Minibinder design against a VapC family toxin

Target, a type II toxin-antitoxin system VapC family toxin from Actinomycetota: MRLLVDTQVLIWEVLDPARLSPAASAAIDREIEDQEPLGVSAFSLVEIAYAVEKASNPMTSLDRDRILLLLRDAEAPFEVLPVDMAVAAQVGRVPRSANADPGDRIIVATVEVHGLGLISADRKIPGMTKQEVIW

Starting binder, 72 residues: SMTPEEKLRALMRDFIAKQRPRRGGDIDLNTGTFTEGEFFSFGRLARKLAREENLTPEELAAMVERVVAENQ

The site combined a hydrophobic patch on the target (V14, I28, I32, L69, L70, P77, F78) with many acidic residues (E13, D29, E33, D73, E75). The binder's second helix lay across it, while the first helix reached the target's loop residues Q35 and E75.

All structures and outcomes here were computed, not measured: the effect of each replacement was inferred from a model's assessment of the predicted interface. Each candidate was made from the incumbent, the best design so far, and compared with it. Replacements always refer to the binder.

Candidate 1. E36I+F40H increased predicted affinity greatly and became the incumbent. Both positions lie in the second helix. I36 kept contact with target L69, added packing and a backbone hydrogen bond to D73, and removed a negative charge facing an acidic surface. H40 gave up the phenylalanine's contacts with target V14 and F78 but hydrogen-bonded to E13. Either replacement could have driven the gain.

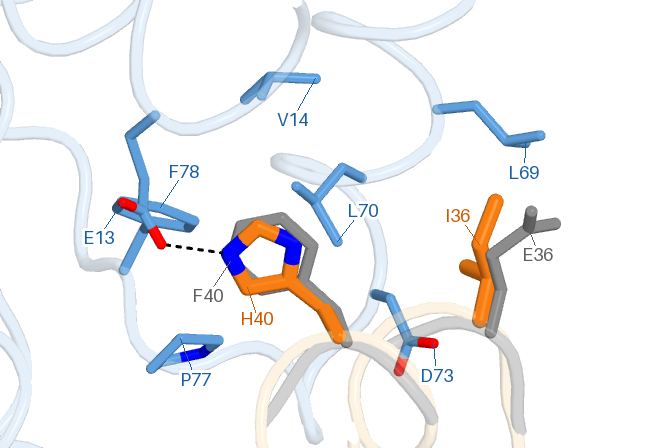
F40H and E36I near target E13, L69, L70 and D73, with old side chains gray, new ones orange and target residues blue. In every panel, a dashed line is a polar contact in that particular model; the discussion ignores those that don't recur across predictions.

Candidate 2. R13Q+E38D left predicted affinity about the same and was not kept. Binder position 13, in the first helix, had no persistent target contact with either residue. In the second helix, D38 lay against target E75 as the glutamate had, preserving the pairing of like charges.

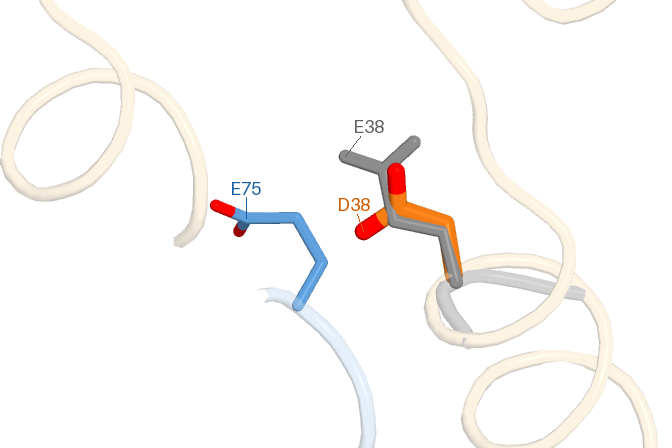
E38D beside target E75.

Candidate 3. R23K+R44Q was expected to be a much weaker binder. The model could not place it reliably. In the incumbent, first-helix R23 rested on target E75, while second-helix R44 formed salt bridges with target E13 and D29 and hydrogen-bonded to S25. Shorter, neutral glutamine cannot form those bridges, making it the likelier cause.

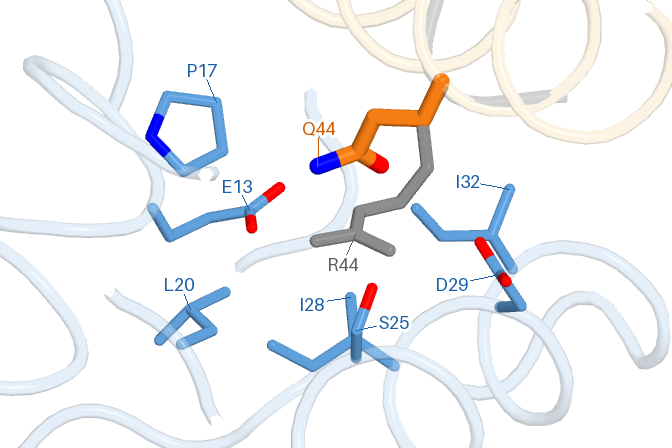
R44Q laid onto the incumbent's pose, near target E13, S25 and D29.

Candidate 4. For R22S+G37A, the predicted effect was strongly negative. First-helix position 22 traded packing on target Q35 for a hydrogen bond to E75. A37, early in the second helix, kept the backbone bond to target D73, but its methyl group met D73, E75 and A76. Binder I36 lost its bond to D73 and H40 its contact with P77, suggesting that the methyl nudged the helix away.

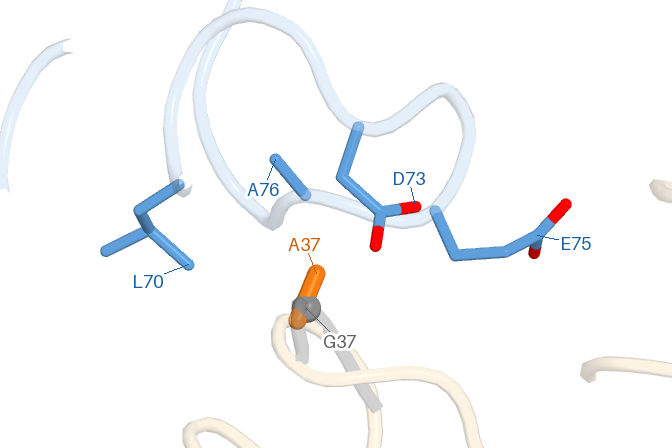
G37A beside target D73, E75 and A76.

Candidate 5. E38M+L45I was predicted to be harmless but no improvement, so the incumbent stayed. M38 lay against target E75 without the charge repulsion. I45, farther along the second helix, kept contact with target I32 but not E33, and binder K48 stopped packing on D29. Small gains and losses may have cancelled.

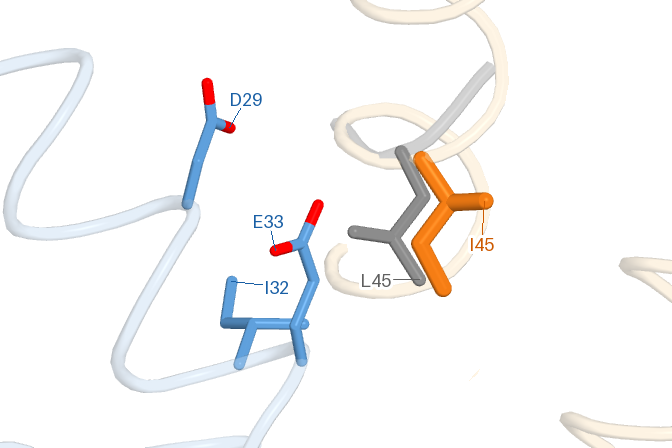
L45I near target D29, I32 and E33.

Candidate 6. With K18R+L45Q+R47A, predicted affinity fell sharply, and no dependable binding arrangement emerged. First-helix K18 had rested on target Q35, and second-helix R47 had only grazed P17. L45 had covered target I32, so putting a polar amide on that hydrophobic surface was a plausible cause, though not an isolated one.

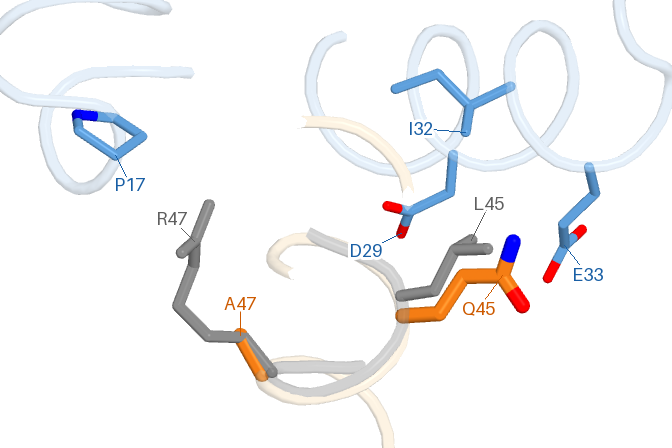
L45Q and R47A laid onto the incumbent's pose, near target P17, I32 and E33.

Candidate 7. E38I+S41A+R47H, all in the second helix, was predicted to be harmful. I38 still lay against target E75, A41 made firmer contact with P77 than the serine had, and H47 lost the arginine's faint contact with P17. These modest shifts did not explain the decrease.

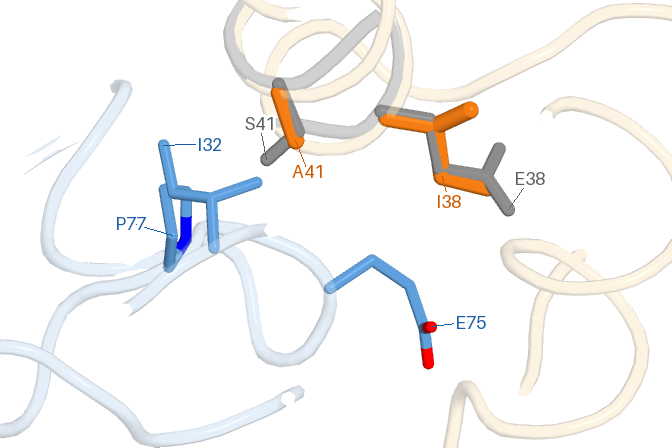
S41A and E38I near target I32, E75 and P77.

Candidate 8. T35D+K48A decreased predicted affinity greatly, leaving the binder's placement uncertain. T35, in the loop before the second helix, had hydrogen-bonded to target D73, which an aspartate would tend to repel. Within that helix, alanine could not replace the salt bridge from K48 to target E33. Both replacements made the binder less complementary in charge.

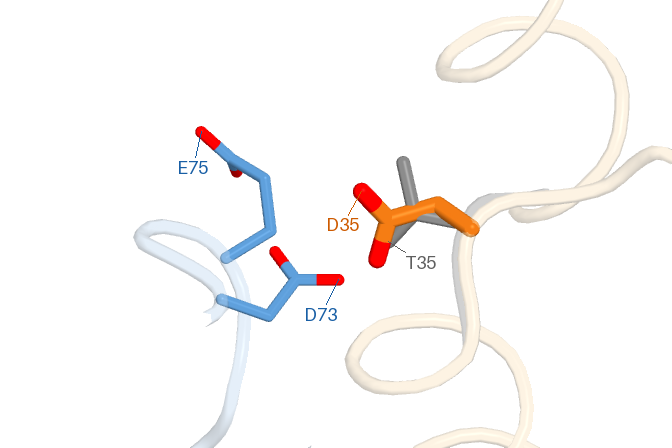
T35D near target D73 and E75.

Candidate 9. Q19R+G32S was expected to be a stronger binder and became the incumbent. First-helix Q19 had only brushed target Q35 and E75, and neither R19 nor loop residue S32 held a lasting target contact. Added positive charge or a less flexible loop may have helped, but the contacts offered no explanation.

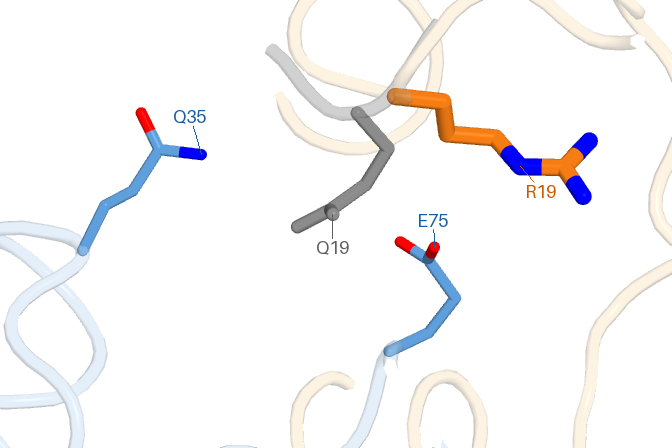
Q19R near target Q35 and E75.

Candidate 10. K18N+G37V had a strongly negative predicted effect, and the model settled on no reliable pose. Binder K18 had lain against target Q35, and G37 had approached D73 closely enough for a backbone hydrogen bond. Together with candidate 4, this suggested that position 37 had little room for a side chain.

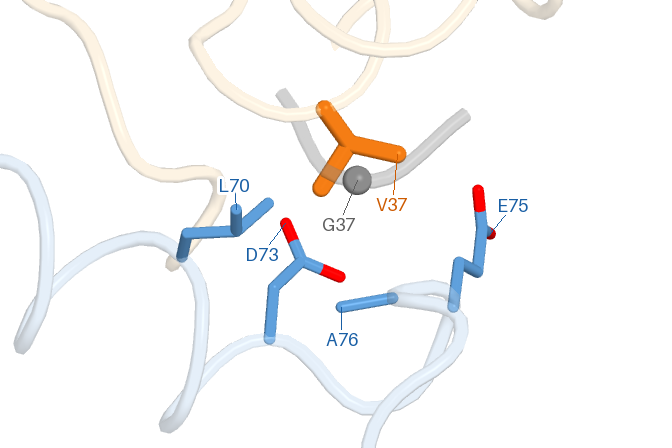
G37V near target L70, D73, E75 and A76.

Candidate 11. R22K+K48I lowered predicted affinity. Binder R22 had formed a salt bridge with target E75 in this incumbent, whereas K22 made no consistent contact. I48 still packed on target D29 and E33 but could not pair with the latter's charge. Binder R19 gained contact with target Q35, while T35 stopped packing on D73. Either lost salt bridge could have mattered.

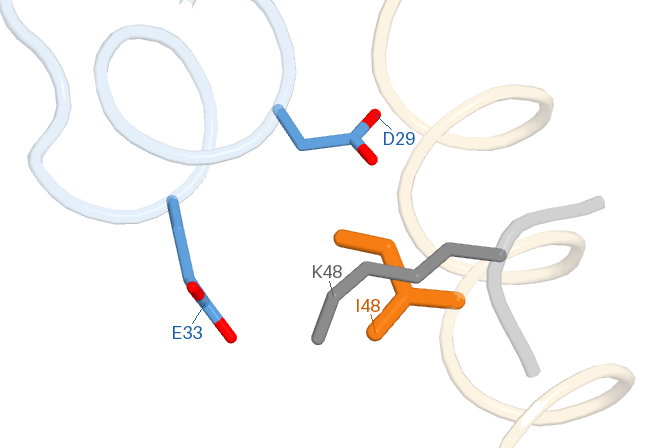
K48I beside target D29 and E33.

Candidate 12. E38A+K48S was expected to be a weaker binder. A38 still touched target E75, and S48 hydrogen-bonded to D29 in place of the lysine's salt bridge to E33. The first helix gained contacts, including a bridge from R19 to target E75, but binder T35 and I36 loosened their hold on D73. A short polar residue seemed a poor substitute for K48.

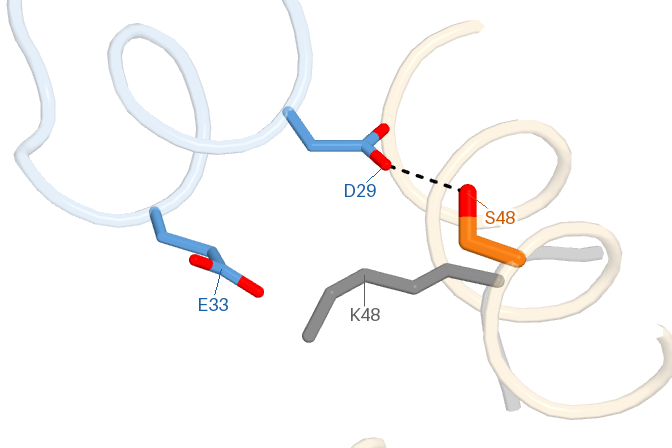
K48S beside target D29 and E33.

Candidate 13. R22E+L45N+K48P was predicted to be very harmful. Binder positions 22 and 48 lost their salt bridges to target E75 and E33, and N45 scarcely reached I32. Proline may also have distorted the second helix, since binder R51 lost its bridge to target D29. New contacts from binder R19 to target I32 and Q35 did not compensate.

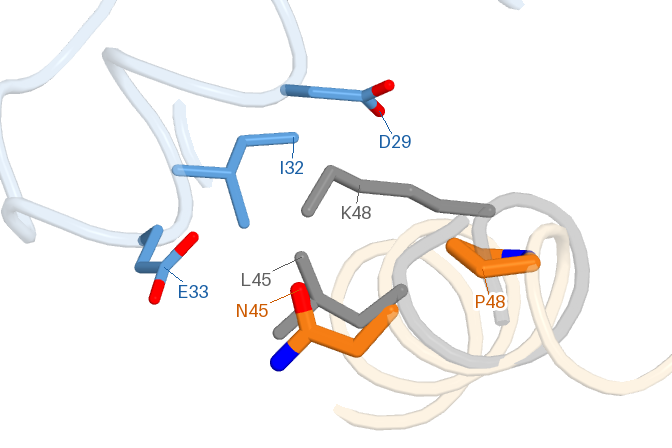
L45N and K48P near target D29, I32 and E33.

Candidate 14. For E38D+H40F+R44K, predicted affinity decreased. Binder F40 regained target F78 but lost the hydrogen bond to E13. K44 kept the salt bridges to target E13 and D29 but not the bond to the S25 backbone, and binder I36 lost its bond to D73. As E38D had seemed harmless in candidate 2, positions 40 and 44 were the likelier causes.

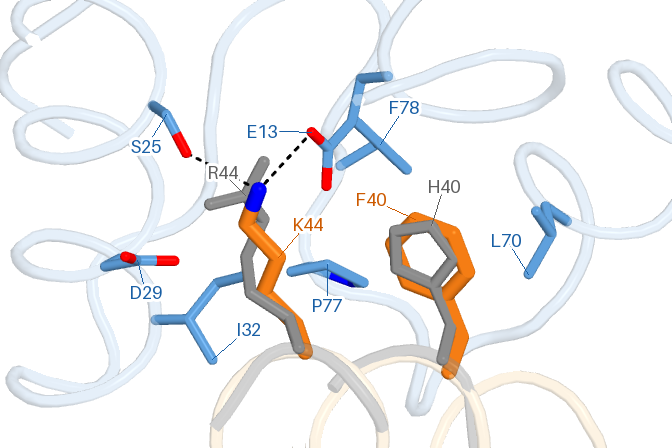
R44K and H40F near target E13, S25, D29 and F78.

Candidate 15. K18S+R44N was expected to bind far more weakly. Binder S18 stayed in touch with target Q35 through a backbone hydrogen bond. N44 hydrogen-bonded to target E13 and touched I32, but lost the arginine's salt bridges and its bonds to S25. As in candidate 3, a neutral amide appeared inadequate between these acids.

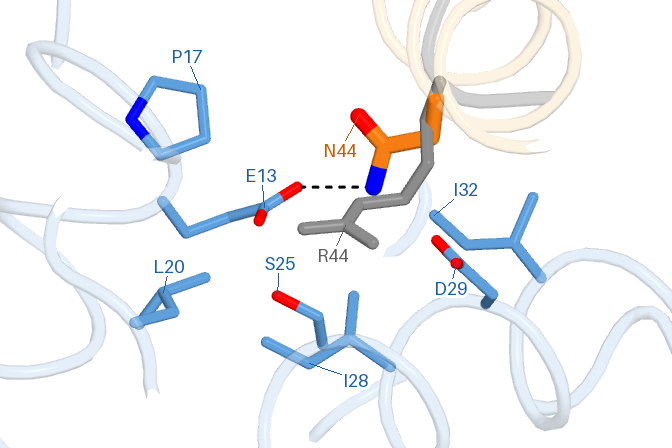
R44N near target E13, S25, D29 and I32.

Candidate 16. R20Q+R47Q had no clear predicted effect and was not carried forward. First-helix R20 had skimmed target A74 and E75, and second-helix R47 had skimmed P17. Neither glutamine kept those contacts, suggesting that positive charges at the fringe mattered little.

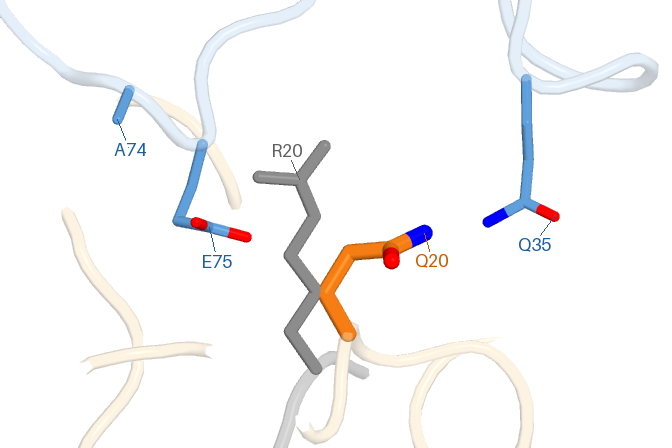
R20Q near target Q35, A74 and E75.

Candidate 17. P21A+R22K+F39W was predicted to be helpful and became the incumbent. Neither first-helix A21 nor second-helix W39 touched the target consistently. K22 hydrogen-bonded to the backbone of target Q35, while binder R19 took over the salt bridge to E75 and also bonded to Q35, and R23 packed on E75. Removing proline may have let the first helix settle differently, but no replacement could be credited alone.

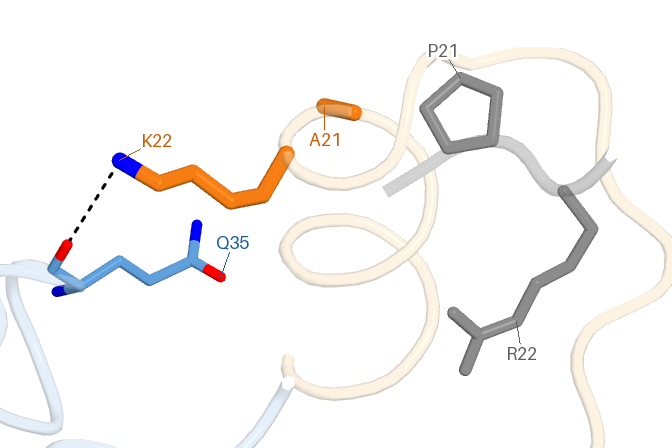
R22K and P21A near target Q35, with the old binder laid onto the new pose.

Candidate 18. R23K+I36S+L45S caused a large drop in predicted affinity. K23 kept a salt bridge to target E75, and binder K22 gained one, but R19 lost its bonds to Q35 and E75. S36 still touched target L69 without the backbone bond to D73, and S45 hardly reached I32. Shrinking both hydrophobic side chains probably loosened the second helix's grip.

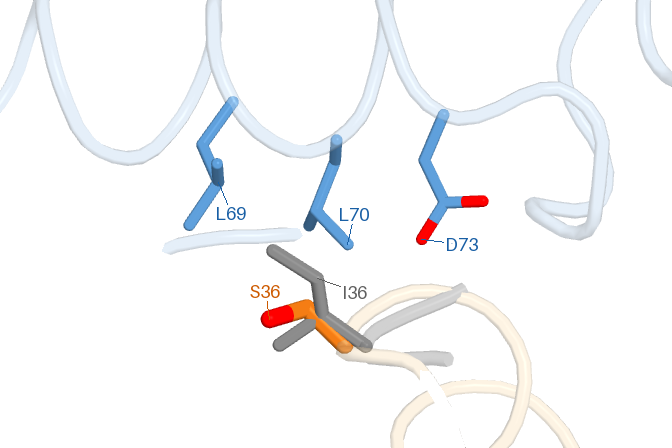
I36S near target L69, L70 and D73.

Candidate 19. The predicted effect of K22N+H40I was strongly negative. Binder N22 lost the hydrogen bond to the backbone of target Q35. I40 kept contact with target L70 but lost E13 and P77. A branched aliphatic residue probably suited this partly polar spot less well than histidine's flat, hydrogen-bonding ring.

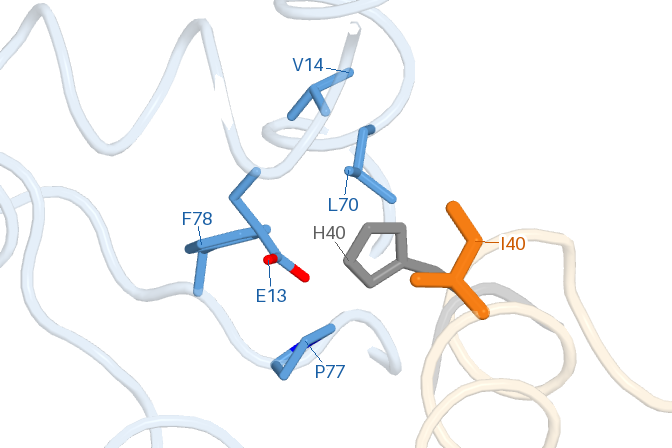
H40I near target E13, L70 and P77.

The best design was candidate 17, which carried Q19R+P21A+R22K+G32S+E36I+F39W+F40H. Its interface was modelled with confidence, and its predicted affinity was far above that of the starting binder.

Final binder: SMTPEEKLRALMRDFIAKRRAKRGGDIDLNTSTFTIGEWHSFGRLARKLAREENLTPEELAAMVERVVAENQ

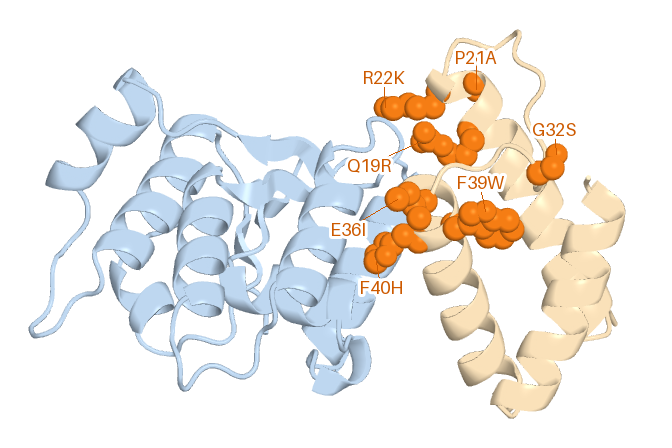
The final complex, with the target pale blue, the binder pale orange and side chains that differ from the start as orange spheres.

The predictions favored a second helix that paired positive charges with the target's acids while covering its hydrophobic patch. Binder R44 bridged target E13 and D29, K48 paired with E33, and the untested R51 also reached D29. Position 40 did best with histidine, which could bond to target E13 while packing on L70 and P77. Aliphatic side chains suited position 36, against target L69, and position 45, against I32. Binder T35 and a glycine at 37 held the approach to target D73. In the first helix, basic residues at 18, 19, 22 and 23 engaged target Q35 and E75, while positions 13, 20, 38 and 47 appeared more tolerant.

Because replacements always came in groups, these preferences remained inferences. The predictions argued against neutral residues at 44 or 48, polar residues at 45, anything larger than glycine at 37, and new acids at 22 or 35.